# Replacements in a minibinder against a YokE-like PH domain-containing protein

The target is a YokE-like PH domain-containing protein from Geodermatophilaceae.

Target sequence: MPTDPLAAFLIGQLTQDGHDVVTVLRVTQGRLPGPGSAQALGVAGGRLYLAHAGLFGQPTLADISLDTVTGVDVRVAKRLTGTRRELSVWTGDATLRFTVVDDDTAVERFLRAVRSGQAGTSAD

Starting binder sequence: LNTNPTKEDFAEATQRYINIAKDYEEAAFGKNPDPDRALMLSLYLKSYAKELIEGAEQIAEIEAQ

In silico complex, binder last:
Amino acid sequence: MPTDPLAAFLIGQLTQDGHDVVTVLRVTQGRLPGPGSAQALGVAGGRLYLAHAGLFGQPTLADISLDTVTGVDVRVAKRLTGTRRELSVWTGDATLRFTVVDDDTAVERFLRAVRSGQAGTSAD
Amino acid sequence: LNTNPTKEDFAEATQRYINIAKDYEEAAFGKNPDPDRALMLSLYLKSYAKELIEGAEQIAEIEAQ
């Protein structure tokens, strides 16, 4: 039941492409030139998707094969301003990093979906 | 809400793409490579390139009218 526009866009696009099960996670990404910080990740059909703001203000979608993902993990860091959860998606010599803004249940579901997709099975 | 880019919108978007591509080149092939940054920027470049192609097609169609 996503109320986030990027998560809704991601689910809509992947459902339209024929995926029965779409697992999403709301994240932020800072420190890079490009779209604003709010983003969404998705897992479906053996691929990892990234929804972000496009060049013309509409959402857009990028993706990579889970065949290139060697691992996924979430690290919890405590700060003076609260708890920060950091997602790492490992791809050989490089890592995609995000700050997670969804709850722990969403995180566990997302990690399970990635790991199941790496094994070549669909997760429900 | 503007779903039809103007020439000015397209020029700005193109410059943003070029700037990101320059950052990608430095991250991937510069003196101090940063593979994490390069991977992330490559994802943005992939999706942005598709948007620019679609924008260019829209501008060309408008000008043909």
């Amino acid at each position: 039941m996503p109320t986030d526009p990027l998560a809704a866009f991601l689910i809509g696009q992947l459902t339209q492409d024929g995926h029965d099960v779409v697992t999403v996670l709301r994240v932020t990404q800072g420190r890079l030139p490009g779209p604003g910080s709010a983003q969404a990740l998705g897992v479906a059909g053996g691929r990892l998707y990234l929804a972000h703001a496009g060049l013309f203000g509409q959402p857009t979608l990028a993706d990579i094969s889970l065949d290139t993902v060697t691992g996924v993990d979430v690290r919890v860091a405590k700060r003076l301003t609260g708890t920060r959860r950091e997602l790492s998606v490992w791809t050989g010599d490089a890592t995609l990093r995000f700050t997670v803004v969804d709850d722990d249940t969403a995180v566990e579901r997302f990690l399970r979906a990635v790991r199941s997709g790496q094994a070549g099975t669909s997760a429900d | 809400l503007n779903t039809n880019p103007t020439k000015e919108d397209f020029a700005e978007a193109t410059q943003r793409y070029i700037n990101i591509a320059k950052d990608y080149e430095e991250a991937a092939f510069g003196k101090n490579p940063d593979p994490d940054r390069a991977l992330m920027l490559s994802l943005y470049l992939k999706s942005y390139a598709k948007e620019l192609i679609e924008g260019a097609e829209q501008i060309a169609e408008i000008e043909a009218q």

Every structure and binding outcome here comes from computed models of the complex, not from measurement.

## Mutant 1

Problem: With the starting binder as the template, can I order histidine in place of Lys46 and lysine in place of Tyr48 without worrying about losing binding?

Solution: No, binding is predicted to drop. Lys46 forms a salt bridge and a backbone hydrogen bond with target Asp63, and histidine keeps neither. Tyr48 lies against target Pro35, His52, Gly54 and Leu55, whereas lysine touches Leu55 and bonds to the target's Ala53 backbone. Either replacement could be responsible.

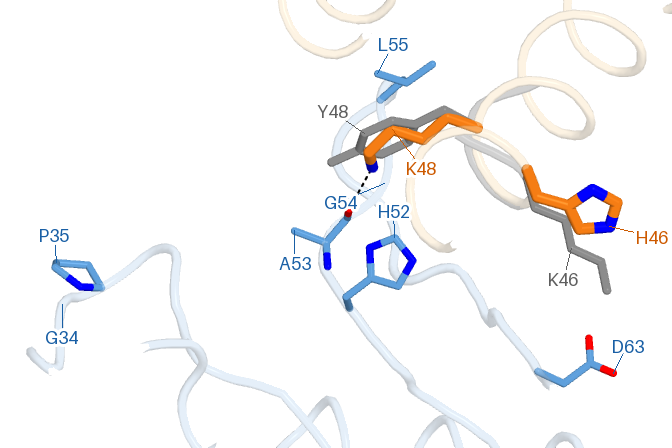
Lysine in place of Tyr48 and histidine in place of Lys46 near target Leu55 and Asp63, with old side chains gray, new ones orange and target residues blue. Each close-up shows one of several predicted models, with close polar atoms joined by dashes; the description keeps to bonds found in a majority of the models.

## Mutant 2

Problem: If I skip tyrosine in place of Ala13 with phenylalanine in place of Arg37, do I miss a better binder?

Solution: No, predicted binding declines. Tyr13 touches target Leu55 and Phe56, as alanine does, and Phe37 reaches target Arg31 as well as Leu32. However, binder Asp23, Met40 and Tyr44 lose some packing, so the added bulk may disturb the fit.

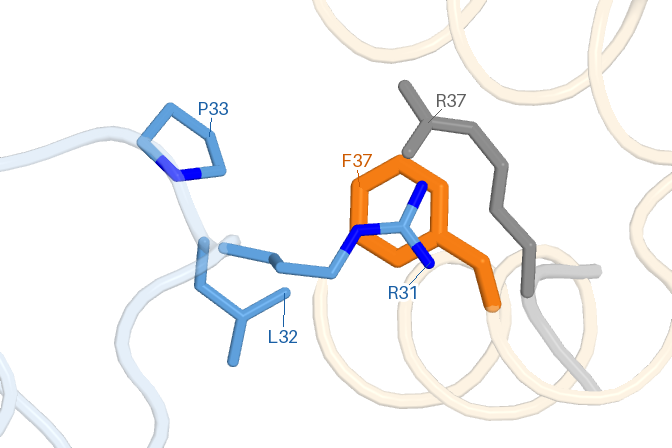
Phenylalanine in place of Arg37, beside target Arg31, Leu32 and Pro33.

## Mutant 3

Problem: Do tyrosine in place of Leu41 and isoleucine in place of Tyr44 tighten or loosen the modelled complex?

Solution: Neither; it holds about as well. Binder position 41 shifts from target Pro33 to Leu32. Ile44 keeps only target His52, losing tyrosine's wider packing and its hydrogen bond to target Gln39. The new ring at 41 may compensate.

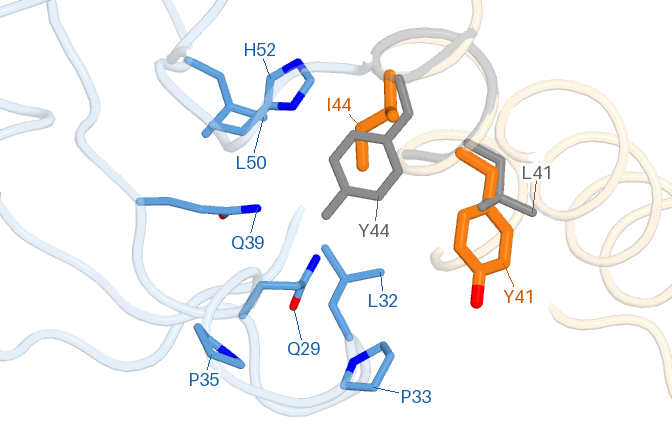
Isoleucine in place of Tyr44 and tyrosine in place of Leu41, near target Leu32, Gln39 and His52.

## Mutant 4

Problem: Which way does affinity move with glutamine in place of Leu39 and arginine in place of Glu51?

Solution: Predicted affinity falls sharply, and no reliable binding arrangement emerges. In the template, Leu39 rests on target Thr91, Ala94 and Leu96, while Glu51 hydrogen-bonds to the backbone of target Leu55. Added polarity at 39 or reversed charge at 51 could undo these contacts.

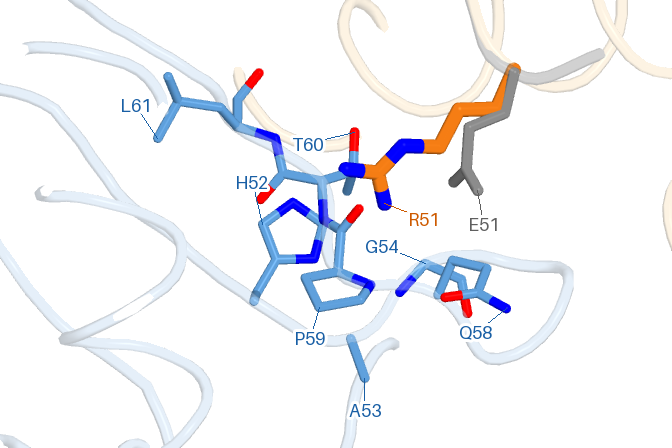
Arginine in place of Glu51, overlaid on the template's pose near target Gly54 and Thr60.

## Mutant 5

Problem: Is a mutant with glutamate in place of Asp9 and arginine in place of Lys46 preferable to the template?

Solution: Yes, it is predicted to bind better and becomes the template. Either acid at 9 only grazes target Phe56. Arg46 keeps the backbone bond to target Asp63, but here shows neither lysine's salt bridge nor its closeness to positively charged target Arg47. These contacts do not clearly explain the gain.

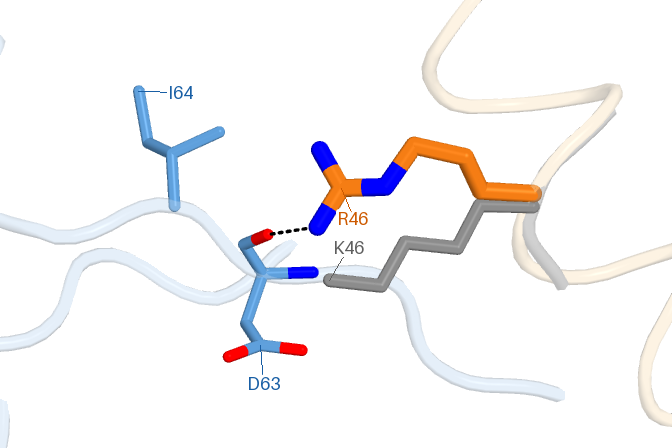
Arginine in place of Lys46, beside target Asp63 and Ile64.

## Mutant 6

Problem: Would tryptophan in place of Ala13 with tyrosine in place of Arg46 mature affinity?

Solution: No, the pair severely erodes predicted affinity, leaving the binder's placement uncertain. Ala13 sits against target Leu55 and Phe56, where tryptophan may not fit. Tyrosine may also forfeit arginine's bond to the target's Asp63 backbone.

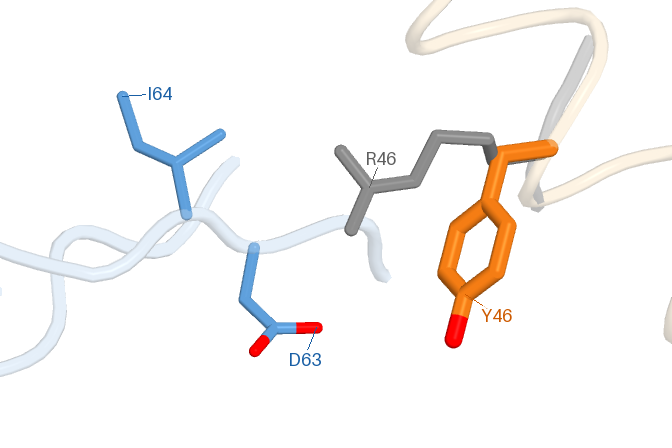
Tyrosine in place of Arg46, overlaid on the template's pose near target Asp63 and Ile64.

## Mutant 7

Problem: Can I safely order isoleucine in place of Arg16 and glycine in place of Tyr48?

Solution: Yes, binding is expected to improve, and this becomes the template. Ile16 keeps arginine's packing on target Leu55 without its backbone hydrogen bond, while Gly48 gives up nearly all of tyrosine's contacts. Binder Phe10 and Tyr17 now reach target Phe56 and Leu55, respectively. Removing bulk perhaps lets these hydrophobic target residues settle against the first helix.

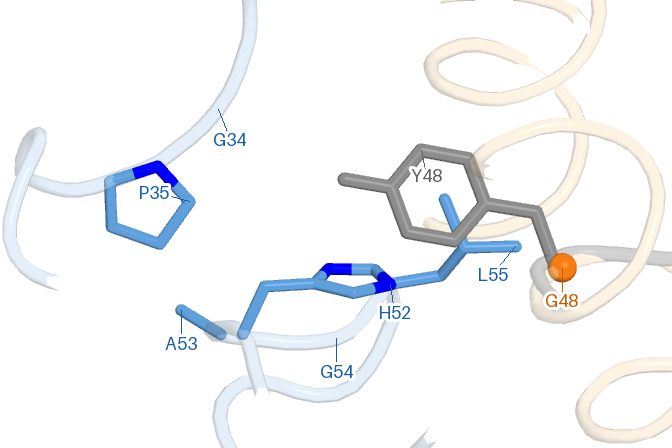
Glycine in place of Tyr48, near target Pro35, His52 and Leu55.

## Mutant 8

Problem: If I drop histidine in place of Leu39 with phenylalanine in place of Glu51 from the panel, do I miss a better binder?

Solution: No, predicted binding declines steeply, with no dependable complex. Histidine may suit the patch around target Leu96 less than leucine does, and phenylalanine's side chain cannot hydrogen-bond to the target's Leu55 backbone. As in mutant 4, the two effects cannot be separated.

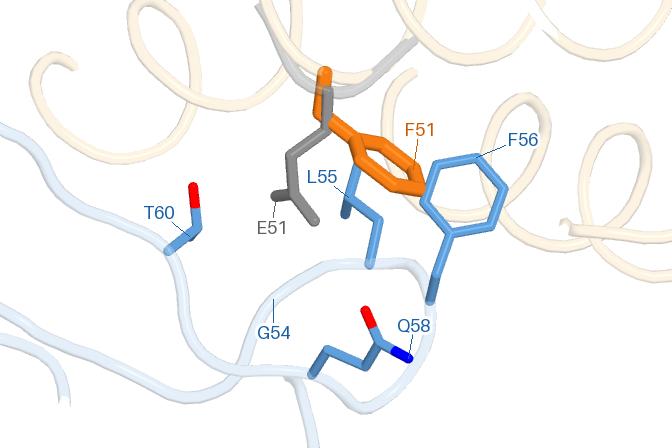
Phenylalanine in place of Glu51, overlaid on the template's pose near target Leu55, Phe56 and Thr60.

## Mutant 9

Problem: Do valine in place of Glu9 and isoleucine in place of Tyr44 tighten or loosen the modelled complex?

Solution: They loosen it greatly in the model. Val9 gains packing on target Phe56, but Ile44 loses the hydrogen bond to target Gln39, and binder Lys50 loses its salt bridge to target Asp63. Mutant 3 tolerates Ile44, so the cause may be valine or the different surrounding sequence.

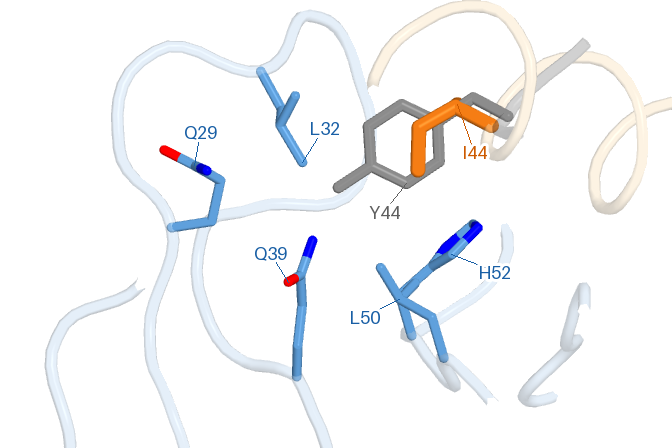
Isoleucine in place of Tyr44, near target Leu32, Gln39 and His52.

## Mutant 10

Problem: Where does affinity go with phenylalanine in place of Glu9 and proline in place of Asp36?

Solution: Far downward in the prediction, which cannot place the binder reliably. Asp36 bonds to the backbone of target Thr95 and pairs with target Arg97, and proline's side chain can do neither. Glu9 only brushes target Phe56, though a ring there could also contribute.

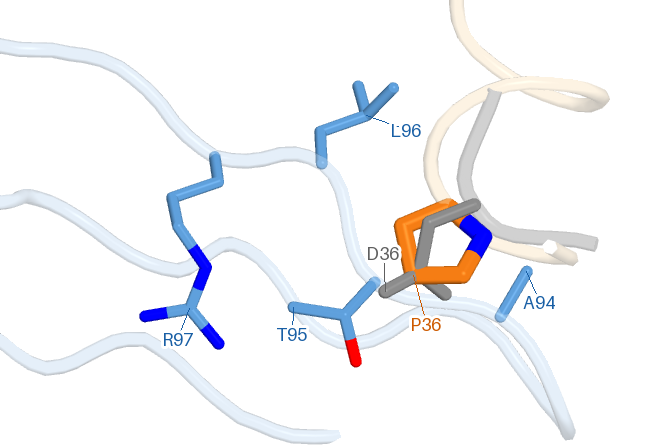
Proline in place of Asp36, near target Thr95 and Arg97.

## Mutant 11

Problem: Would phenylalanine in place of Tyr44 with tyrosine in place of Ala56 be preferred over the template?

Solution: No, predicted binding is about equal. Phe44 stays against target His52 but loses target Leu32 and the bond to Gln39, suggesting that this bond is dispensable. Binder position 56 makes no lasting contact either way.

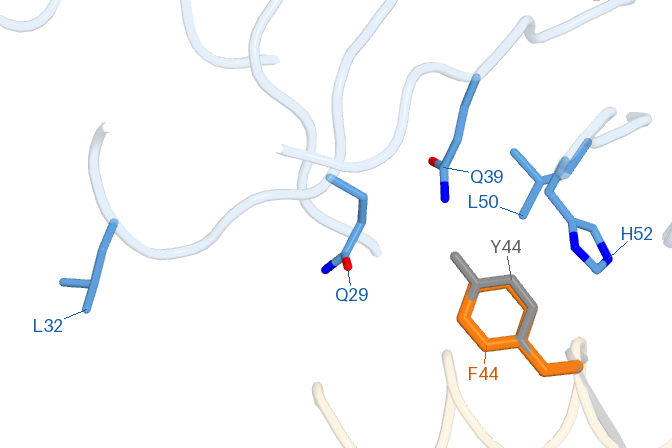
Phenylalanine in place of Tyr44, near target Leu32, Gln39 and His52.

## Mutant 12

Problem: Do leucine in place of Asp36 and valine in place of Leu41 count as affinity-maturing?

Solution: No, predicted affinity erodes badly, and no trustworthy complex forms. Leu41 has no stable target contact in the template, so suspicion falls on losing Asp36's polar links to target Thr95 and Arg97. This fits mutant 10, although neither isolates position 36.

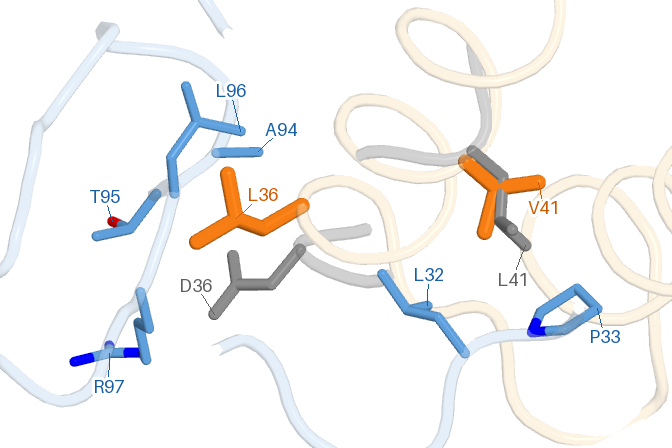
Leucine in place of Asp36 and valine in place of Leu41, overlaid on the template's pose near target Pro33, Thr95 and Arg97.

## Mutant 13

Problem: Can I order glutamate in place of Asp23 and phenylalanine in place of Tyr44 without sacrificing binding?

Solution: Yes, binding is expected to hold steady, and the template stays. Glu23 gains contact with target Pro33, while Phe44 lies against target Leu32, Leu50 and His52. Again, tyrosine's hydroxyl seems optional.

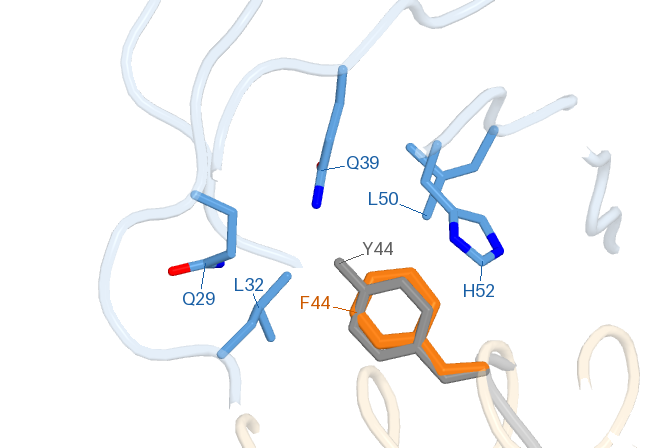
Phenylalanine in place of Tyr44, near target Leu32, Leu50 and His52.

## Mutant 14

Problem: If I leave out proline in place of Asn4 with glutamate in place of Asp34, do I miss a better binder?

Solution: Yes, keep it; it is predicted to bind better and becomes the template. Neither loop position holds a target contact before or after, though binder Leu1 now meets target Phe56. Proline might stiffen the opening loop, but the contacts leave the cause open.

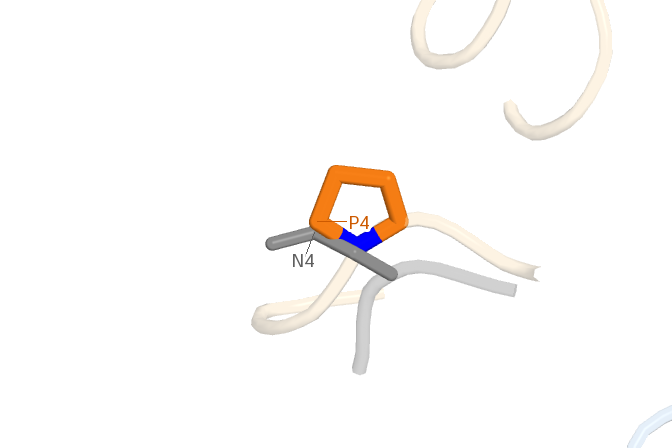
Proline in place of Asn4, with no target residue near enough to draw.

## Mutant 15

Problem: Do serine in place of Pro5 and glutamine in place of Ser47 tighten or loosen the modelled complex?

Solution: They loosen it greatly, leaving the predicted arrangement uncertain. Pro5 rests on target Phe56, while Ser47 hydrogen-bonds to target His52 and touches Ala62. Serine may offer too little nonpolar surface at 5, or glutamine may be too long at 47.

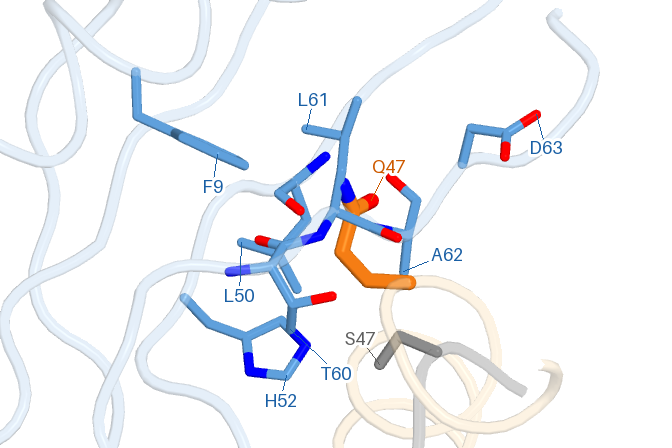
Glutamine in place of Ser47, overlaid on the template's pose near target His52 and Ala62.

## Mutant 16

Problem: Which direction does affinity take with leucine in place of Ile20 and alanine in place of Asp23?

Solution: Predicted affinity moves steeply downward, with no convincing placement. Ile20 only skims target Leu55 and Asp23 has no persistent contact, so the interface does not explain the loss.

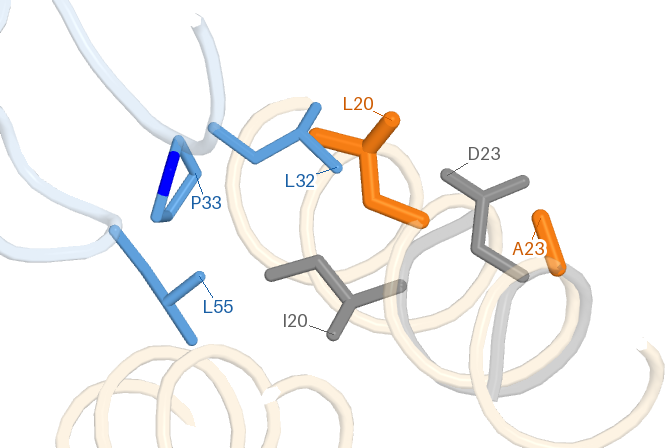
Leucine in place of Ile20 and alanine in place of Asp23, overlaid on the template's pose near target Leu32, Pro33 and Leu55.

## What the target wants from a binder

Mutant 14 is the best design, with far better predicted binding than the start. It carries Pro4, Glu9, Ile16, Glu34, Arg46 and Gly48.

Final sequence: LNTPPTKEEFAEATQIYINIAKDYEEAAFGKNPEPDRALMLSLYLRSGAKELIEGAEQIAEIEAQ

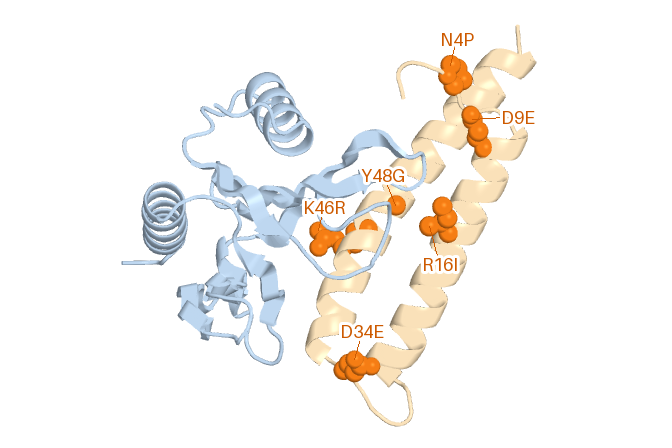
The final complex, with the target pale blue, the binder pale orange and side chains that differ from the start as orange spheres.

The predictions favor a largely hydrophobic surround for target Leu55 and Phe56, supplied by binder Leu1, Pro5, Phe10, Ala13, Ile16, Tyr17 and Leu52, with a small residue at 48. A second nonpolar group, binder Leu39, Met40 and Leu43, covers target Leu96. At binder position 44, either tyrosine or phenylalanine appears to suit target His52.

The favored polar links join binder Asp36 to target Thr95 and Arg97, binder Ser47 to target His52, and binder Glu51 to the target's Leu55 backbone. Binder Arg46 and Lys50 engage target Asp63, although Arg46 ends up near the like charge of target Arg47.

Because replacements come in pairs, advice on single positions is inferred. The predictions argue against large rings at binder position 13, removing the acids at 36 or 51, polar residues at 39 and a longer side chain at 47. They also suggest caution at 20 and 23, despite how little these positions touch the target.